# Supplementary Note: Side-Chain Preferences at a Strand-and-Helix Site on RuvC

The target was RuvC, a crossover junction endodeoxyribonuclease from the Terrabacteria group, an enzyme that cuts Holliday junctions during DNA recombination. The binder was a minibinder of 64 residues. It was altered in rounds, each starting from the running best. None of these binders was made or tested in a laboratory: structures and binding effects alike are computed predictions.

Target sequence: MNRTRPPLTVVGLDPGLANLGLGAVREVGRAVTLLGAKLVRTSPSAEQSARLETLYREVSRFFALYEPDVLALEGQYFHRQREVAFKVGQACGVCLLAAQEHGLEVVEYGPMQVKQALVGTGRASKAQVGYMVRATLGLKETPESHHVADALALALTHLSARQFQLLR

Starting binder sequence: DDDELDEIEARLRRAVASMSNDPGTTTEVFLPARDGPLLAFTFEEPVTEASFQRQLARVRRRRR

A model of the two together, with the target as the first chain:
């Protein structure tokens, strides 16, 4: 058999209570195609549990729409503000529940892993990561929201890790 | 061209149909065009046919 791996659809997810980014990409051979992306913003005036329910439903329906094989999620995220880390954790929880219900493989990547995979250094800036996302996907412009760019970066990180495994 | 715009409309309708339609939620949908730009559609939920057509019309004007 040739060394080409079967096609793979990956959803990357940047969790957050106020803003949640989703991006779906598909690799066929060496070609990487953007299928679509979504940014969900919930109202800060809504009850926190209602916001989490909205995120759960939007994520689950995004999985149903694109039928990914893998969810690439941001791994444990260190944040100086404990309140922010807690809310990100709550959003992660509902995303993991949706992934489990859809039978997805879940893989986690930290910020330095993403930077290393996409830019070649763990010390890369977010701007450099965004540029590599845009260049890799052939986009003329990136979304203004970093959340979608970060979600796409996670998905592309997984595709990069997959290709590296092939070279073993 | 016109076939691509019809395809984009169909994809957008599927994406909108999958939304939760919770009041107070804002959703941006991003769909790739064949020539490489990322098309952005912004909705305040619940999405209406009027708001859907306004977003689609903006993209059609830019691509003519």
């Amino acid at each position: 058999m040739n060394r080409t791996r079967p096609p793979l659809t990956v959803v990357g997810l940047d969790p957050g209570l106020a803003n949640l980014g989703l991006g779906a990409v598909r690799e066929v051979g060496r070609a990487v195609t953007l299928l679509g992306a979504k940014l969900v913003r919930t109202s800060p005036s809504a009850e926190q549990s209602a916001r989490l329910e909205t995120l759960y439903r939007e994520v689950s329906r995004f999985f149903a729409l694109y039928e990914p094989d893998v969810l690439a999620l941001e791994g444990q995220y260190f944040h100086r503000q404990r309140e922010v880390a807690f809310k990100v954790g709550q959003a992660c929880g509902v995303c993991l529940l949706a992934a489990q219900e859809h039978g997805l493989e879940v893989v986690e990547y930290g910020p330095m892993q993403v930077k290393q995979a996409l830019v070649g250094t763990g010390r890369a800036s977010k701007a450099q990561v965004g540029y590599m996302v845009r260049a890799t996907l052939g986009l003329k412009e990136t979304p203004e929201s970093h959340h979608v760019a970060d979600a796409l970066a996670l998905a592309l990180t997984h595709l990069s890790a997959r290709q590296f495994q092939l070279l073993r | 061209d016109d076939d691509e715009l019809d395809e984009i409309e169909a994809r957008l309708r599927r994406a909108v149909a999958s939304m939760s339609n919770d009041p107070g939620t804002t959703t941006e949908v991003f769909l790739p065009a064949r020539d490489g730009p990322l098309l952005a559609f912004t909705f305040e939920e619940p999405v209406t046919e009027a708001s859907f057509q306004r977003q689609l019309a903006r993209v059609r004007r830019r691509r003519r």

## The target site

The site combined a strand, L34 to R41, with a helical face that included T54, R57, E58, R61, L65 and Y66. Loop residues around L139, K140 and P143 bordered it, as did V148 on another helix. It therefore offered an exposed strand edge, greasy patches and a cluster of charges. In the starting model, the binder's first strand (T25 to P32) paired with the target strand, while the end of its first helix and the following loop (S18 to D22) faced the target's helix.

## The paired strand and the loop before it

The first round tested E28P/P32V. Introducing E28P/P32V into the binder sharply lowered its predicted affinity for the target. Binder E28 had paired through its backbone with the target's L39 and formed a salt bridge with R41, while P32 packed against L34 and L35. The variant had no reliable predicted placement, so its new contacts cannot be read. Proline is a poor fit for a paired strand, which may explain much of the loss, though P32V was not tested separately. The starting design remained the running best.

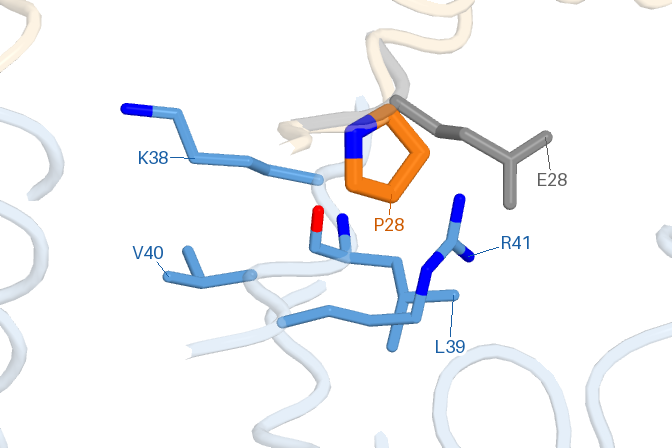
E28P, with the old side chain in gray, the new one in orange and the target's K38, L39, V40 and R41 in blue, the variant laid onto the earlier design's pose. These views use one predicted model apiece and draw its polar contacts as dashes; some don't hold up in repeat predictions, and the text doesn't count them.

The next change was D22N/T42I. Predicted effect on the binder's hold on the target: much looser. D22, in the loop, had bonded to and packed on the target's T54 and formed a salt bridge with R57. N22 kept only the hydrogen bond to T54. Asparagine is neutral, so the lost charge pairing with R57 probably mattered. T42 had only grazed R41, and I42 made no lasting contact. The mutations were not carried forward.

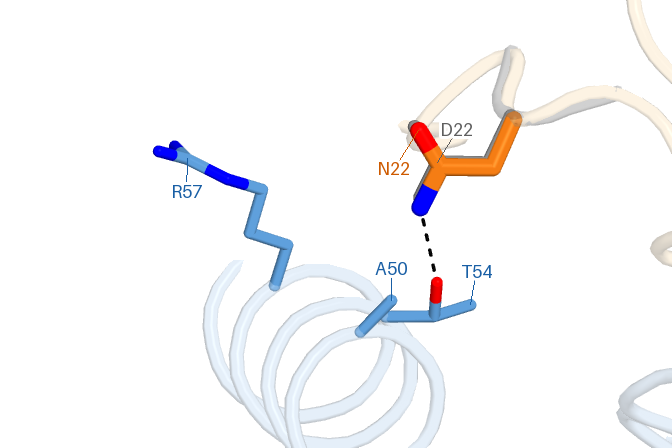
D22N beside the target's A50, T54 and R57.

The following round paired L5D with T27V. Binding after L5D/T27V was predicted to be stronger, and both mutations entered the running best. Position 5, on the first helix, touched nothing on the target before or after. Position 27, mid-strand, packed on the target's K38 in both forms. Valine is greasier than threonine and may suit the carbon chain of that lysine better, but the round did not separate the two mutations. Binder P37 also came to rest against the target's E141.

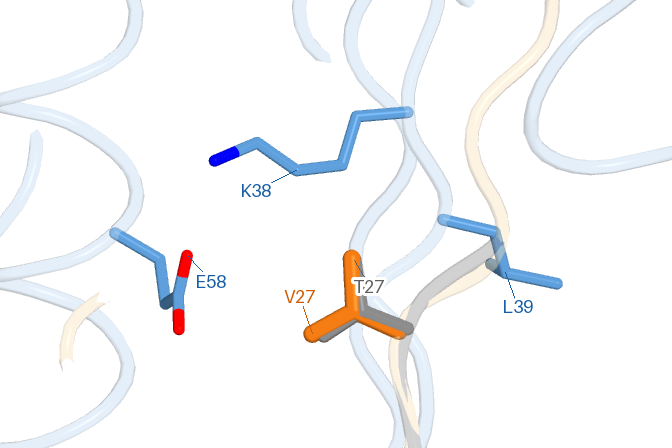
T27V beside the target's K38, L39 and E58.

## The strand end, the acidic spot and the first helix

F30M/E45K came next. The F30M/E45K mutation left predicted affinity about the same, and the running best was retained. M30 preserved the backbone pairing with the target's A37 and the packing on A37 and V148, and it also reached K38. E45, on the second strand, had sat near the target's E58, negative facing negative; K45 turned that clash into a salt bridge. Losses elsewhere, including E28's salt bridge with R41 and M19's backbone bond to R61, may have offset this gain.

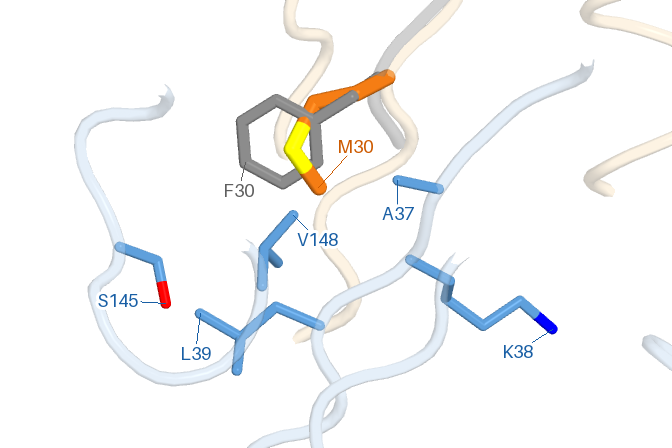
F30M beside the target's A37, K38, L39, S145 and V148.

S18I/D22Q returned to the loop. With S18I/D22Q applied, contact with the target was predicted to weaken, and neither mutation was kept. S18, at the end of the first helix, had packed on the target's R61, which I18 only brushed. Q22 lost both the bond to T54 and the salt bridge with R57, resting on A50 instead. As with asparagine, a neutral side chain could not replace the charge of D22. Neighboring M19 and S20 also lost their backbone bonds to the target.

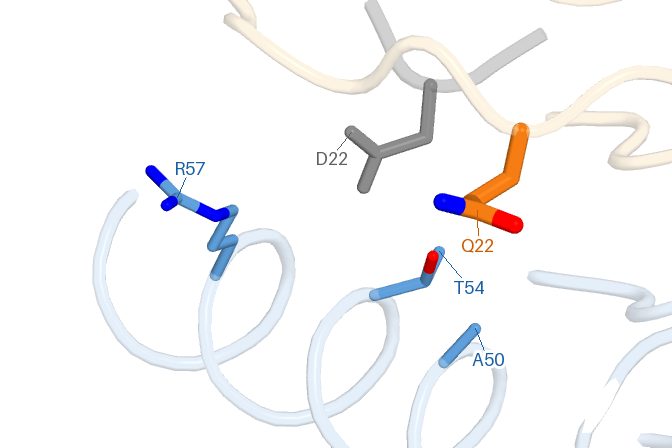
D22Q beside the target's A50, T54 and R57.

A15W/E45I placed a large aromatic residue on the first helix. Carrying A15W/E45I, the binder was probably a much weaker one than the running best, which stayed unchanged. A15 had barely met the target's L65, whereas W15 packed on K38, F62, L65 and Y66 and bonded to Y66. I45 removed the negative charge near E58 but made no steady contact. The new contacts do not explain so large a drop; S20 and D22 did lose packing on E58 and T54.

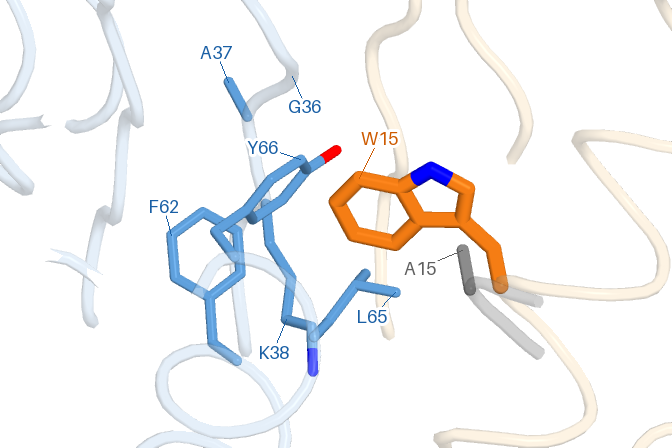
A15W beside the target's G36, A37, K38, F62, L65 and Y66.

## The helix face and its last turn

The next round combined R11Q with V27L. Introducing R11Q/V27L into the binder lowered its predicted affinity for the target, and the running best stood. R11, on the first helix, had no lasting contact in the running best, and Q11 only skimmed L35, L65 and Y66. L27 left K38 for V40 and E58. Leucine's extra size may have disturbed the strand's fit. New backbone bonds formed from A15 and A17, but those from M19 to R61 and S20 to E58 disappeared.

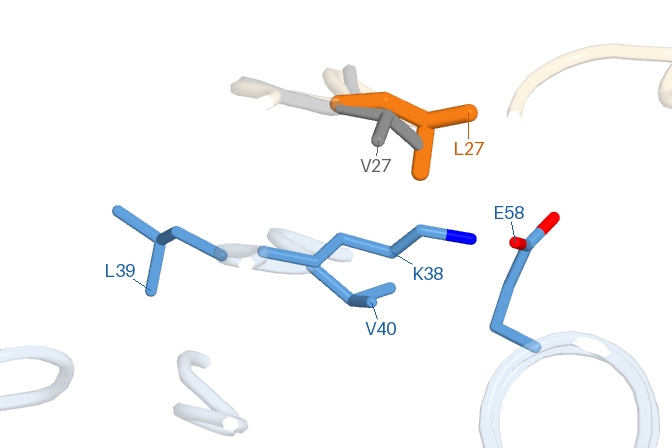
V27L beside the target's K38, L39, V40 and E58.

S20K/T42D introduced two charges. Predicted effect on the binder's hold on the target: much looser. S20, in the loop, had held the target's E58 through both its backbone and its side chain. K20 lost all of this, despite carrying a charge opposite to that of E58. Its length and its like charge with nearby R57 may have kept it away. D42 found no steady contact either, and M19 lost its backbone bond to R61. The binder reverted to the running best.

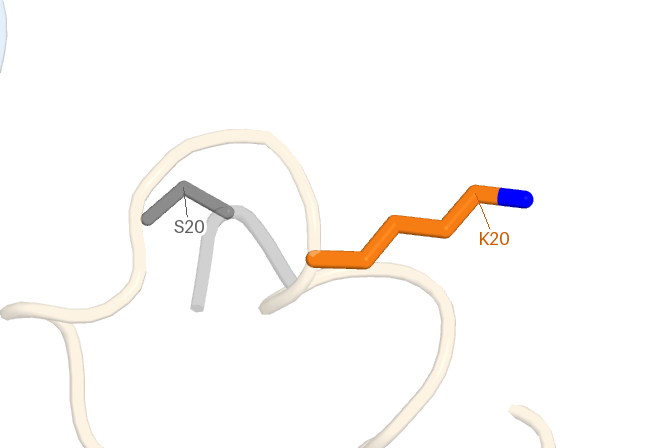
S20K, with the old binder laid onto the new pose and no target residue close enough to be drawn.

A15L/S18M enlarged two helix positions together. Binding after A15L/S18M was predicted to be much weaker, so the running best was kept. Yet L15 packed on the target's L65, and M18 packed on R61 and A64. The listed contacts grew rather than shrank, and they do not explain the result.

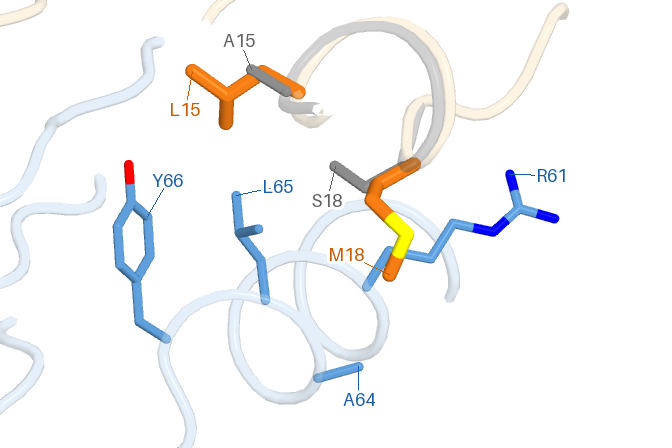
A15L and S18M beside the target's R61, A64, L65 and Y66.

## The loop, the strand and the hairpin turn

M19L/S51A followed. The M19L/S51A mutation boosted predicted affinity for the target, and both mutations joined the running best. M19, just after the first helix, had offered the target's R61 a backbone bond. L19 kept that bond and added packing on K38, where a compact greasy side chain may suit the lysine's carbon chain. S18 gained packing on L65. Position 51, on the second helix, had no lasting contact in either form.

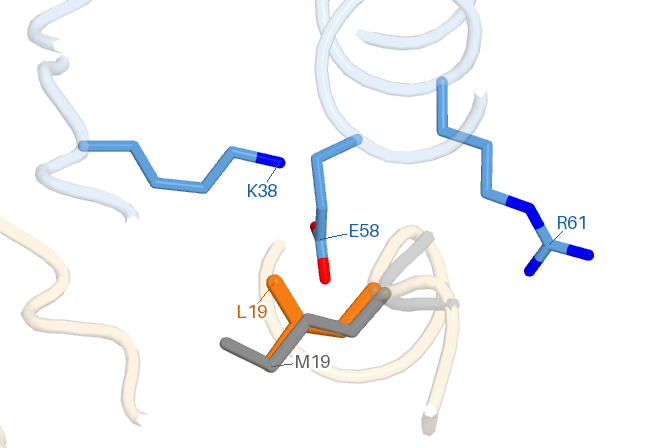
M19L beside the target's K38, E58 and R61.

T26N/P32I changed two positions on the paired strand. With T26N/P32I applied, contact with the target was predicted to weaken greatly, and the running best was unchanged. T26 had paired through its backbone with the target's R41, and P32 had packed on L34 and L35. Again the model offered no trustworthy placement, so the contacts cannot show which mutation did the harm. Asparagine generally favors strands less than threonine does, which may have contributed.

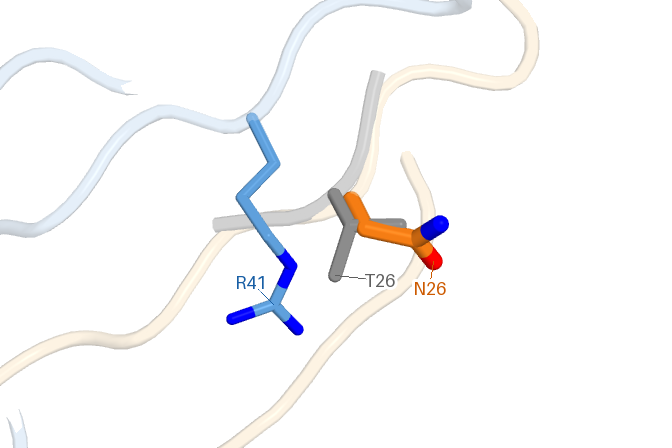
T26N beside the target's R41, the variant laid onto the earlier design's pose.

P37S/E45Q altered the second strand. Carrying P37S/E45Q, the binder was probably a stronger one than the running best, and it took that place. Q45 formed a hydrogen bond with the target's E58, where E45 had set negative against negative; removing that repulsion probably helped. S37 only grazed K140, but nearby D35 gained a salt bridge with K140, and G36 paired with it through the backbone. L38 lost its packing on L34. The two mutations were not separated.

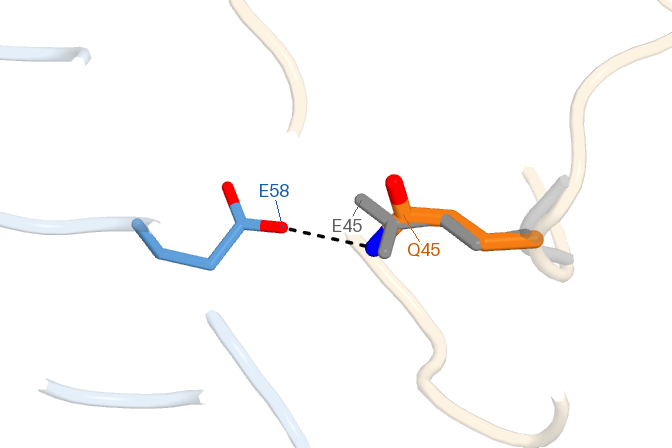
E45Q beside the target's E58.

## T54, K38 and the loop again

A17G/T25A trimmed two side chains. Introducing A17G/T25A into the binder lowered its predicted affinity for the target, and neither was kept. T25, at the start of the paired strand, had packed on the target's T54, which the smaller A25 barely reached. G17 lost a faint touch on R61. L19's backbone bond to R61 and D22's bond to T54 also went. Lost bulk at position 25 is a plausible cause, though not an isolated one.

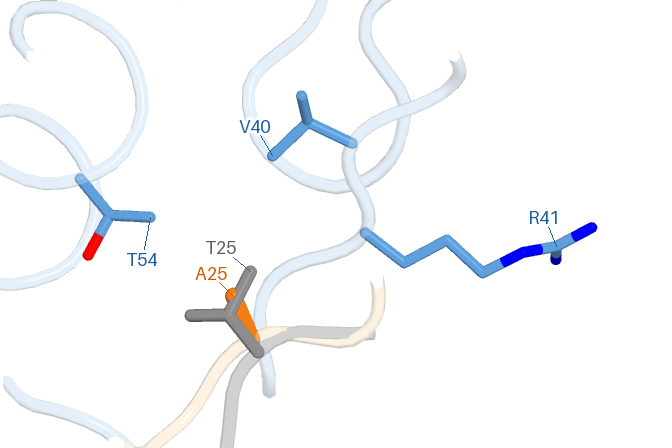
T25A beside the target's V40, R41 and T54.

V27L/D35H brought leucine back to position 27. Predicted effect on the binder's hold on the target: looser. L27 now packed on K38, V40 and E58, more widely than V27 had. H35, in the hairpin turn, barely touched K140, giving up D35's salt bridge and packing. Losing that charge pairing may have outweighed new packing by P32 and L38. The running best was retained.

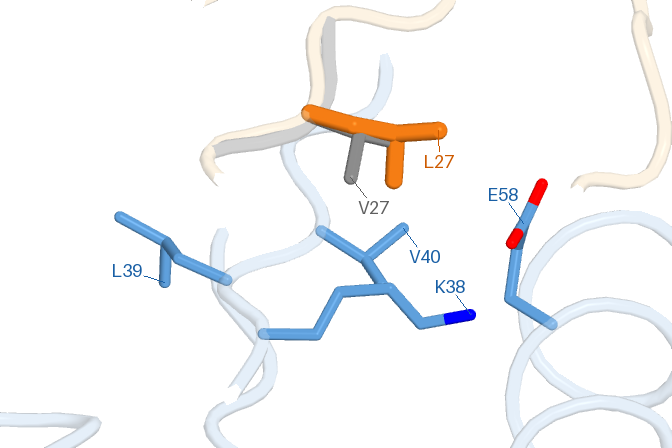
V27L beside the target's K38, L39, V40 and E58.

L19I/E28A came next. Binding after L19I/E28A was predicted to be weaker, and the running best held. I19 lost both the packing on K38 and the backbone bond to R61, only brushing the latter residue. A28 kept its backbone pairing with L39 but not its packing there, probably because alanine is so small.

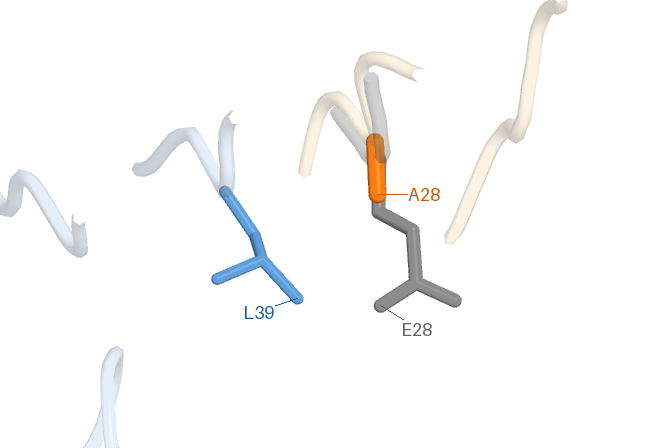
E28A beside the target's L39.

S20H/T25L revisited both sides of D22. The S20H/T25L mutation compromised predicted affinity for the target and was not adopted. H20 bonded to and packed on R57 but gave up S20's bonds to E58. L25 packed on both T54 and E58. Meanwhile L19 lost its contacts with K38 and R61, so bulk near this loop may have disturbed its fit.

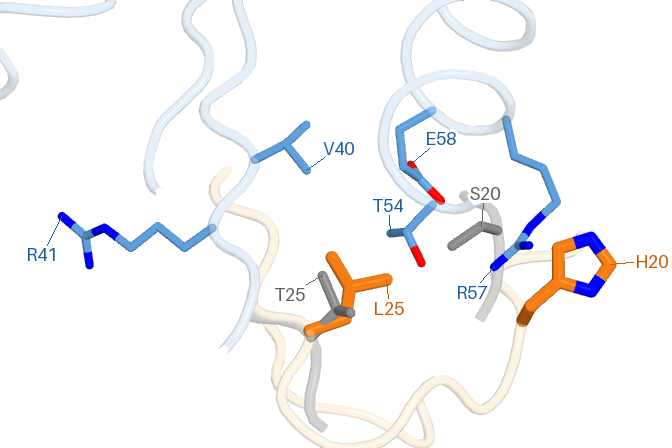
S20H and T25L beside the target's V40, R41, T54, R57 and E58, with the old binder laid onto the new pose.

## The best design

The overall best was the binder carrying L5D, T27V, M19L, S51A, P37S and E45Q, predicted to bind far more strongly than the starting design.

Best binder sequence: DDDEDDEIEARLRRAVASLSNDPGTTVEVFLPARDGSLLAFTFEQPVTEAAFQRQLARVRRRRR

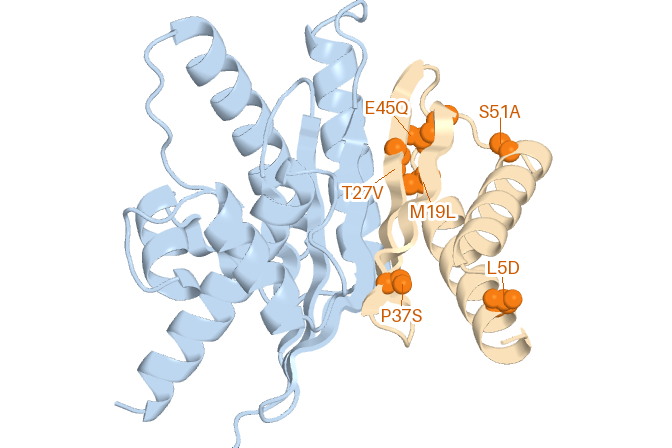
The whole final complex, with the target in pale blue, the binder in pale orange and the side chains that differ from the start shown as orange spheres.

## What this target wants from a binder

The predictions favor a binder strand that pairs cleanly with the target's L34 to R41. T26, E28 and F30 supply the backbone pairing, so proline is best avoided at 28. Valine looks suitable at 27, over K38; leucine there coincided with weaker predictions twice, each time beside another mutation. Position 30 needs a large greasy side chain, and methionine appeared tolerable. P32 is best left alone, though its replacements were never tested singly.

In the loop, the predictions favor leucine at 19, a small serine at 20 to hold E58, and a negative aspartate at 22 to meet R57 and T54. Lysine or histidine at 20, and neutral asparagine or glutamine at 22, all accompanied losses. Threonine at 25 also seems worth keeping, since both smaller and larger replacements came with weaker predictions.

Opposite E58, position 45 appears better served by a polar side chain without negative charge, such as glutamine. Aspartate at 35 suits positive K140. Larger residues at 15 and 18 are a risk even when they add contacts: more touching did not reliably mean stronger predicted binding. Because mutations came in pairs, these remain leanings, not proven rules.